The target is a DUF4440 domain-containing protein from Alphaproteobacteria.

Target sequence: MSNSAIQAALNTMQAHVEALNARDPQAIAKTLHFPHYRLSGTEVKVWETPDSYMDDFHRRAGDDWGHTEWGHLRPVQVSADKVHLDVEVKRFNTAGDPLVSFISLWAITQVDGIWAAKLRSSFAKDLS

Starting nanobody, numbered sequentially: QVQLQESGGGLVQPGGSLRLSCAASGSISSLNVMGWYRQTPGNQRELVATISSRGNPIYADSLKGRFTISRENAENTVYLQMNSLKPEDTAIYYCKYLGYDRYGEAITYWGQGTQVTVSS

Computed backbone of the complex, before any changes:
């Protein structure tokens, strides 16, 4: 197992959730490769560019969401430039009470020396 | 194993200040989140503040501006500066550590709790 690839993937996931919790869409986009793919239920969302992600992020409203934690970040398949992570996503409201928890698969890959998430597939019915 | 040592609680008057600290020792993962939750009798623990090993904080919305969390990574210690304290801040404050082992499993530890009492 490539310890450096696993560490880079874990660092990417931590940077992602920190940026998400800071509500900083530019920092979030730096943790993603574009196009970025998200499968939730049977629906695929594609963000072709960082700007398309920023546009969607700015339209978000009316959410009880306070912050997100990773329940686990298990490497399940590893190569020198790609890591597949089994991820538990835990969402909490602004008071810190649990909202929802679900499992997600994330593909973190190195492209031109940069590690970022290329895609994820979540067992959430709506958004993830 | 991770051990958490909390200190800094006590009795203060309304409008006063306290600084809590929590030092983690043992097998500290490089990626971790530490912080505080608080609990009053008959209620669930509620978020106060956390801070990641990268220095990024999260605060409960109701506490923004009065509480500040900070971190000294060389000593694996987090601090909660609590200002403008009110009687409703009276609670047991628990340090929480969240890390991940080499297999990606979440490892959570809680401190024993420190009492904060805000009373005239």
């Amino acid at each position: 197992m490539s310890n450096s690839a696993i560490q880079a993937a874990l660092n990417t996931m931590q940077a992602h959730v920190e940026a998400l919790n800071a509500r900083d869409p530019q920092a979030i986009a730096k943790t993603l490769h574009f196009p970025h793919y998200r499968l939730s239920g049977t629906e695929v969302k594609v963000w072709e560019t960082p700007d398309s992600y920023m546009d969607d992020f700015h339209r978000r409203a009316g959410d009880d969401w306070g912050h997100t934690e990773w329940g686990h970040l298990r490497p399940v398949q590893v190569s020198a430039d790609k890591v597949h992570l089994d991820v538990e996503v835990k969402r909490f409201n602004t008071a810190g009470d649990p909202l929802v928890s679900f499992i997600s698969l994330w593909a973190i890959t190195q492209v031109d020396g940069i590690w970022a998430a290329k895609l994820r597939s979540s067992f959430a019915k709506d958004l993830s | 194993q991770v051990q958490l040592q909390e200190s800094g609680g006590g009795l203060v008057q309304p409008g006063g200040s306290l600084r809590l600290s929590c030092a983690a020792s043992g097998s500290i993962s490089s990626l971790n989140v530490m912080g505080w939750y608080r609990q009053t009798p008959g209620n669930q623990r509620e978020l106060v503040a956390t801070i990641s090993s990268r220095g990024n904080p999260i605060y409960a919305d109701s506490l923004k501006g009065r509480f500040t969390i900070s971190r000294e990574n060389a000593e694996n210690t987090v601090y909660l500066q609590m200002n403008s304290l009110k009687p409703e801040d009276t609670a047991i404050y628990y340090c929480k550590y969240l890390g991940y082992d080499r297999y990606g499993e979440a490892i959570t530890y809680w401190g024993q709790g420190t009492q904060v009492t805000v009373s005239s």

All structures and binding effects below are computed predictions, not experimental measurements.

## Leu31Ile and Gly104Trp

The binder's Leu31, in CDR1, rested against target Leu10 and Gln14, while Gly104, in CDR3, made a backbone hydrogen bond to target Leu73. The double mutant was a better predicted binder and became the current lead. Ile31 kept the same partners, and Trp104 preserved the bond while reaching target Leu10 and Pro75. Covering that nonpolar surface probably helped, though neither mutation was tested alone.

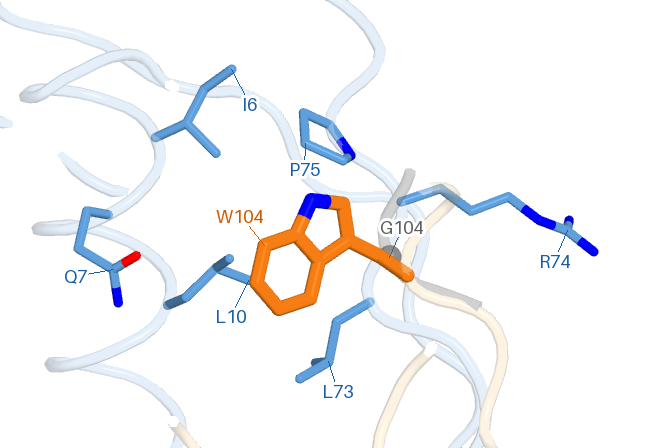
Gly104Trp near target Leu10, Leu73 and Pro75, with the old residue gray, the new one orange and the target blue. Dashes in these pictures mark polar contacts in a single prediction; a bond that most other predictions lack is treated as absent in the text.

## Arg54Lys

In CDR2, Arg54 lay along target Gln14, Ala15 and Glu18, forming a salt bridge with the glutamate. Computed binding went down with lysine. It lost both the bridge and the Ala15 contact, suggesting that arginine's reach and broad tip mattered beyond its charge.

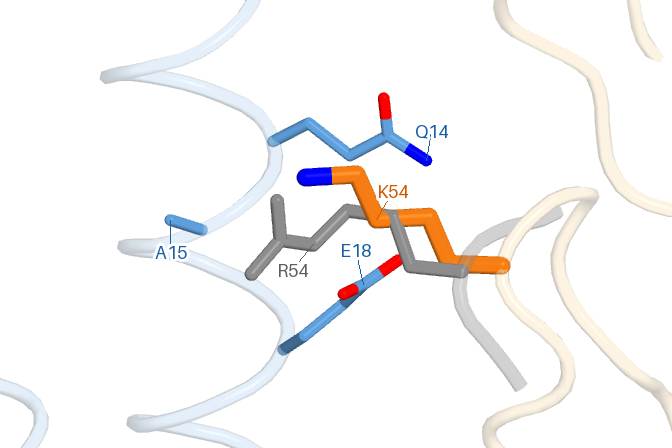
Arg54Lys beside target Gln14, Ala15 and Glu18.

## Asn56Phe

Asn56, also in CDR2, touched target Glu18 and hydrogen-bonded to it. The calculation favored phenylalanine, making this variant the current lead. The ring gave up the bond but still leaned on Glu18. With binder Ser52 and Arg54 already supplying polar partners, covering the glutamate's carbon chain may have been worth more.

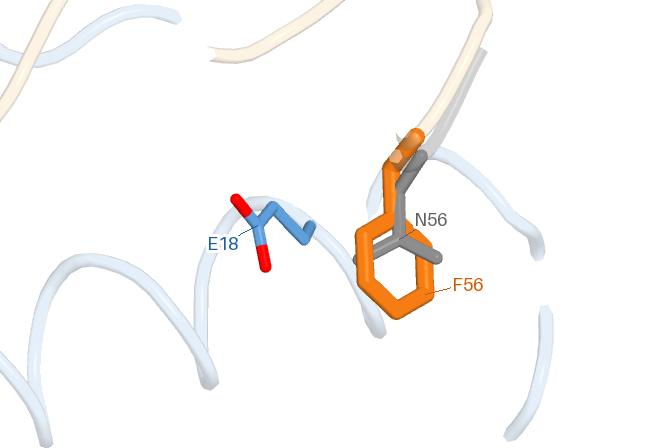
Asn56Phe next to target Glu18.

## Ile31Glu and Ser52Ile

Ile31 contacted target Leu10 and Gln14, and Ser52 hydrogen-bonded to target Glu18. Replacing both gave a poorer predicted binder. The nanobody shifted, placing Glu31 against target Gln7 and Leu10, and Ile52 against Asn11, Gln14 and Ala15. Glu18 lost its bonds to binder positions 52 and 54, a likely cost.

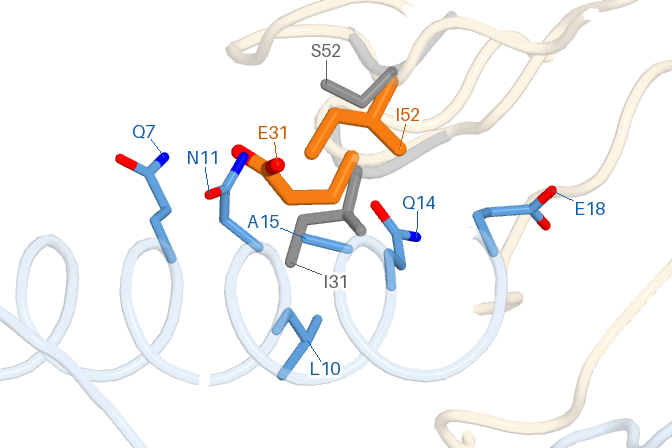
Ile31Glu and Ser52Ile near target Leu10, Gln14 and Glu18, with the old binder laid onto the new pose.

## Ile31Val and Phe56Val

Valine replaced both Ile31, which touched target Leu10 and Gln14, and Phe56, which touched target Glu18. The variant ranked lower. Both valines kept those partners but presumably covered less surface. Despite new hydrogen bonds elsewhere, binder Ile58 also lost touch with target His67.

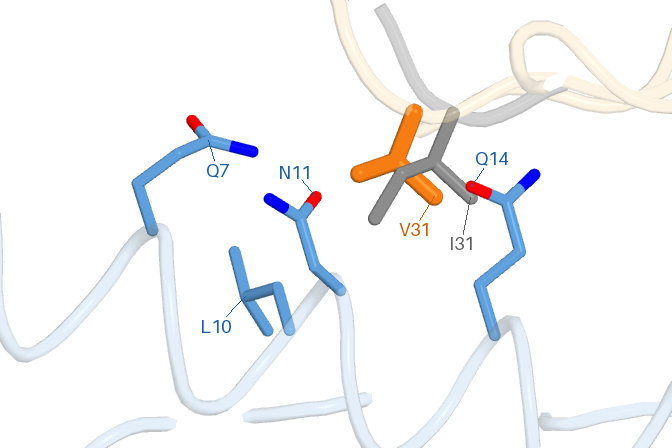
Ile31Val beside target Leu10 and Gln14.

## Ile31Thr and Arg54Asn

Small polar residues replaced Ile31, beside target Leu10 and Gln14, and Arg54, the salt-bridge partner of target Glu18. This pair was strongly disfavored by the calculation. No reliable binding arrangement emerged, so one can only suspect the combined loss of nonpolar bulk and charge.

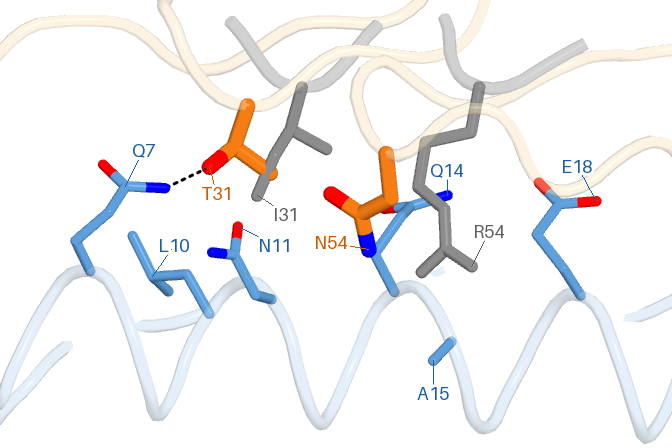
Ile31Thr and Arg54Asn with target Leu10, Gln14 and Glu18.

## Leu98Ile

Leu98, in CDR3, sat against target Glu69. Its isomer was inferior by the score. Ile98 only grazed the glutamate, and binder Lys96 lost its salt bridge to that residue. Branching nearer the backbone apparently fitted this spot less well.

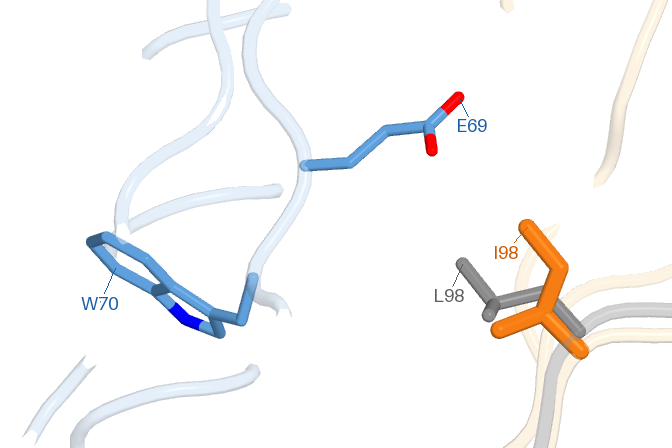
Leu98Ile near target Glu69 and Trp70.

## Ser52Lys and Arg54Thr

Both original residues engaged target Glu18, Ser52 by a hydrogen bond and Arg54 by a salt bridge. Computed binding fell sharply. Lys52 touched Glu18 but hydrogen-bonded to target Gln14, while Thr54 hydrogen-bonded to Glu18. Relocating the positive charge did not recreate the bridge, which may explain part of the drop.

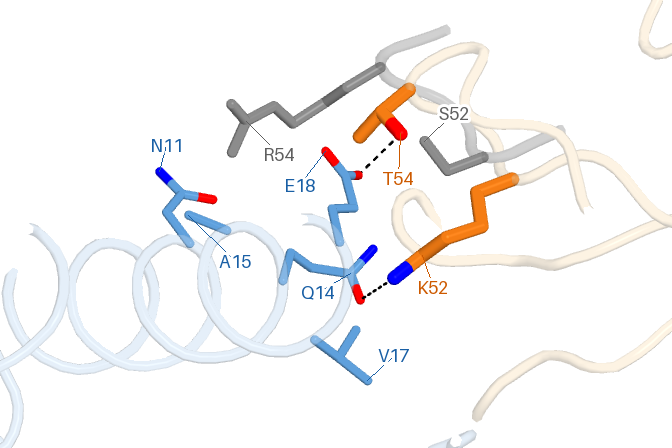
Ser52Lys and Arg54Thr around target Gln14 and Glu18.

## Arg54His and Ile58Thr

Arg54 spanned target Gln14, Ala15 and Glu18, while Ile58 nestled against target Asn21 and His67. The variant ranked far lower. His54 offered Glu18 a hydrogen bond in place of the salt bridge and missed Ala15, and Thr58 no longer reached Asn21. Either loss could have contributed.

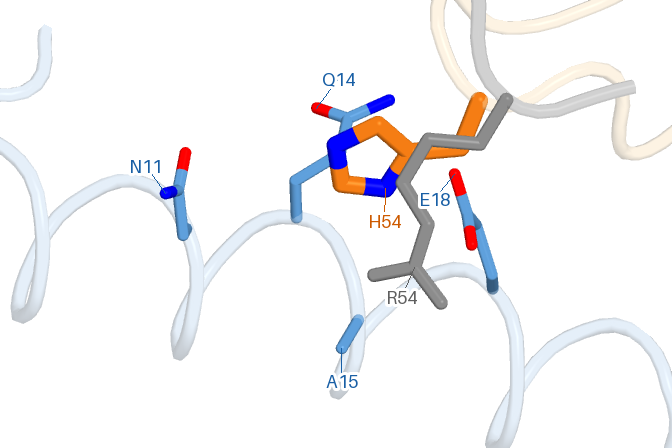
Arg54His beside target Gln14, Ala15 and Glu18.

## Tyr100Asn and Glu105Tyr

In CDR3, Tyr100 hydrogen-bonded to the backbone of target Trp70 and Gly71 and touched Leu73, while Glu105 formed a salt bridge with target Arg74. Changing both made a much poorer predicted binder. The model could not place it confidently, perhaps because two attachments to one target strand were removed together.

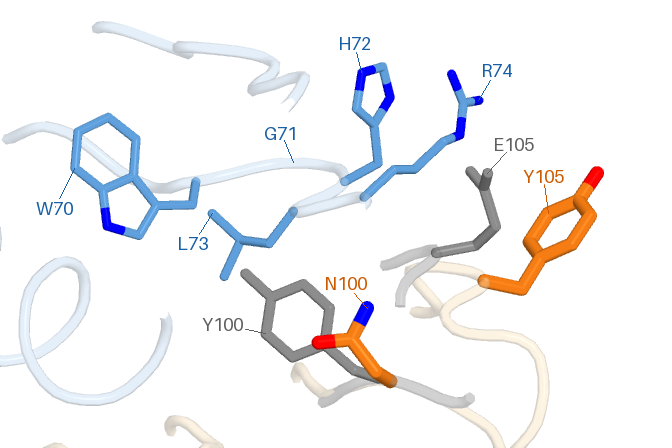
Tyr100Asn and Glu105Tyr along target Trp70 to Arg74, with the variant laid onto the earlier design's pose.

## Arg54Leu and Glu105Phe

Hydrophobic residues replaced Arg54 and Glu105, which paired with target Glu18 and Arg74, respectively. The calculation heavily disfavored the result. Its position on the target was uncertain, but neither new side chain could form a salt bridge, a plausible cause.

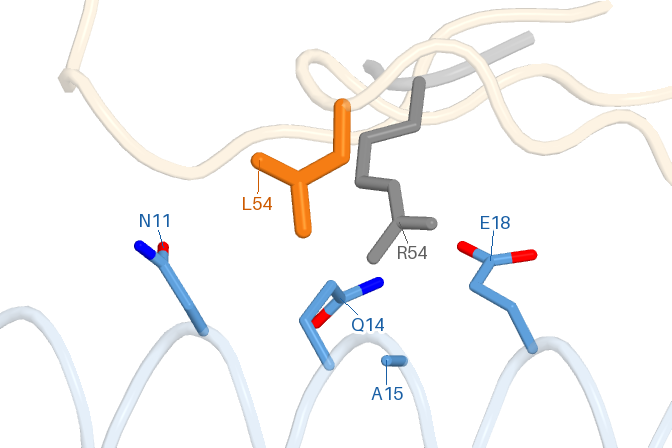
Arg54Leu near target Gln14, Ala15 and Glu18.

## Ile58Val and Tyr100Gln

Ile58 contacted target Asn21 and His67, and Tyr100 lay against target Leu73 while bonding to the nearby backbone. This variant was far inferior by the score, with no dependable model of the complex. Losing the aromatic ring was the larger chemical change and seemed the likelier cause.

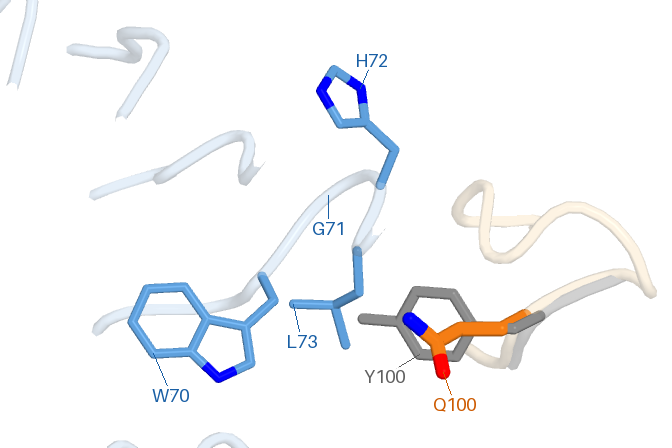
Tyr100Gln near target Trp70, Gly71 and Leu73, with the variant laid onto the earlier design's pose.

## Ser52Tyr and Arg54Thr

Ser52 and Arg54, both bonded to target Glu18, were changed together again. Computed binding was essentially unchanged, and the current lead stayed. Thr54 hydrogen-bonded to Glu18, while Tyr52 spread across target Gln14, Val17 and Glu18 and hydrogen-bonded to the Thr68 backbone. Beside the same threonine, tyrosine thus did much better than lysine had, probably because its wider contacts offset the missing arginine.

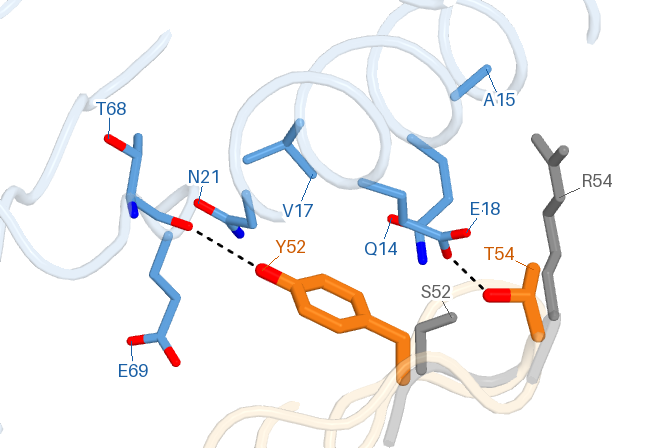
Ser52Tyr and Arg54Thr among target Gln14, Val17, Glu18 and Thr68.

## Ile31Leu and Ile58Val

Ile31, against target Leu10 and Gln14, reverted to leucine, while Ile58, against target Asn21 and His67, was shortened. The variant ranked about level and did not replace the current lead. Both residues kept their partners. This tolerance hinted that Gly104Trp had driven the first gain, and Tyr100Gln the decline seen alongside Ile58Val.

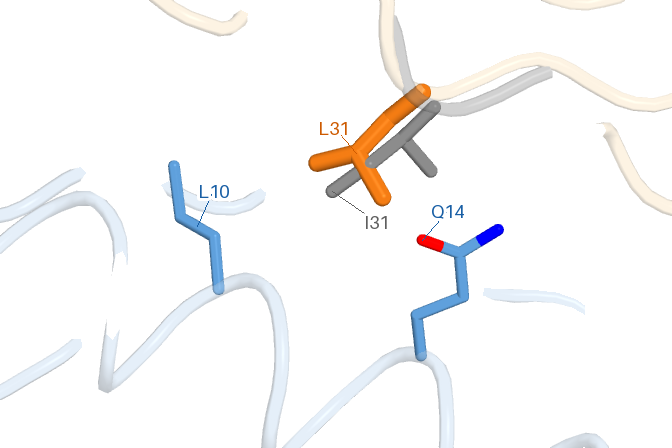
Ile31Leu beside target Leu10 and Gln14.

## Ser53Asn and Glu105Asp

Ser53, in CDR2, hydrogen-bonded to target Gln14, and Glu105 paired with target Arg74. Superior by the score, this variant became the current lead. Both interactions survived while CDR3's contacts rearranged. Binder Ala106 gained a backbone hydrogen bond to target Gly71, Tyr100 traded its Gly71 bond for contact with target Trp70, and Trp104 left target Pro75. The shorter acid may have seated the loop better, though Asn53 could equally have contributed.

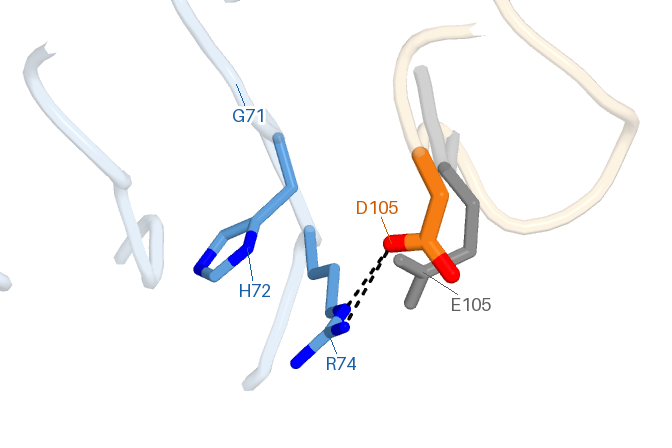
Glu105Asp near target Gly71, His72 and Arg74.

## Leu98Lys and Tyr100Phe

Leu98 touched target Glu69, while Tyr100 contacted target Trp70 and Leu73 and hydrogen-bonded to the Trp70 backbone. Computed binding dropped steeply. Lys98 formed a salt bridge with Glu69 and bonded to the Trp70 backbone, but binder Lys96 lost its own bridge. Phe100, lacking the hydroxyl, retained only Leu73. The new lysine seemed merely to take over existing interactions while packing was lost.

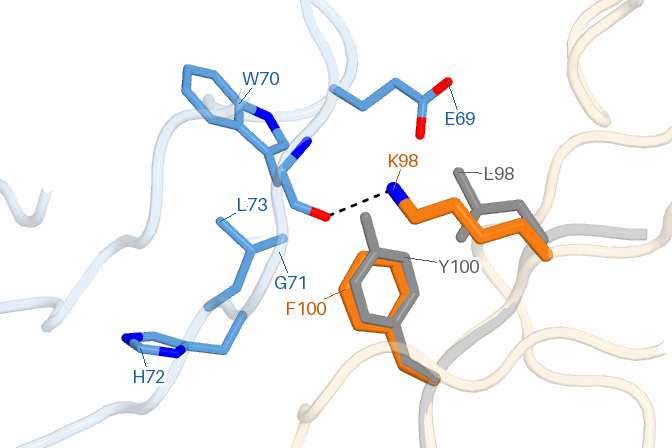
Leu98Lys and Tyr100Phe along target Glu69 to Leu73.

## The final design

The best design carried Leu31Ile, Ser53Asn, Asn56Phe, Gly104Trp and Glu105Asp. It was a far better predicted binder than the starting nanobody, with a confidently modelled interface.

Final sequence: QVQLQESGGGLVQPGGSLRLSCAASGSISSINVMGWYRQTPGNQRELVATISNRGFPIYADSLKGRFTISRENAENTVYLQMNSLKPEDTAIYYCKYLGYDRYWDAITYWGQGTQVTVSS

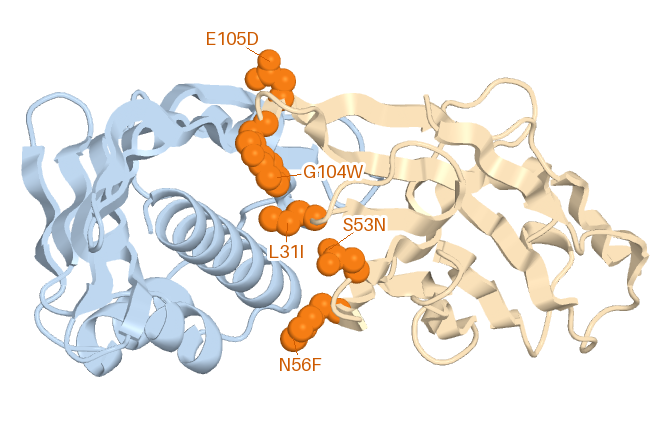
The final complex, with the target pale blue, the binder pale orange and the mutated side chains as orange spheres.

Along the target's helix, the predictions favored surrounding Glu18 with a hydrogen-bonding residue at binder position 52, arginine at 54 and phenylalanine at 56. Only a variant with Tyr52 held level without that arginine. Position 53 suited a polar partner for target Gln14, position 31 isoleucine or leucine, and position 58 isoleucine or valine.

Along the target's strand, they favored Lys96 and Leu98 facing Glu69, Tyr100 against Trp70 and Leu73, a bulky Trp104 covering Leu73 and the helix's Leu10, and an acid at 105 for Arg74. Backbone hydrogen bonds from binder positions 104 and 106 secured this strand, and another joined framework Leu47 to target Ala95.

The calculations argued against lysine at 54 and isoleucine at 98. Variants with a polar residue at 31, no tyrosine at 100 or an aromatic residue at 105 also ranked lower, although each carried a second mutation.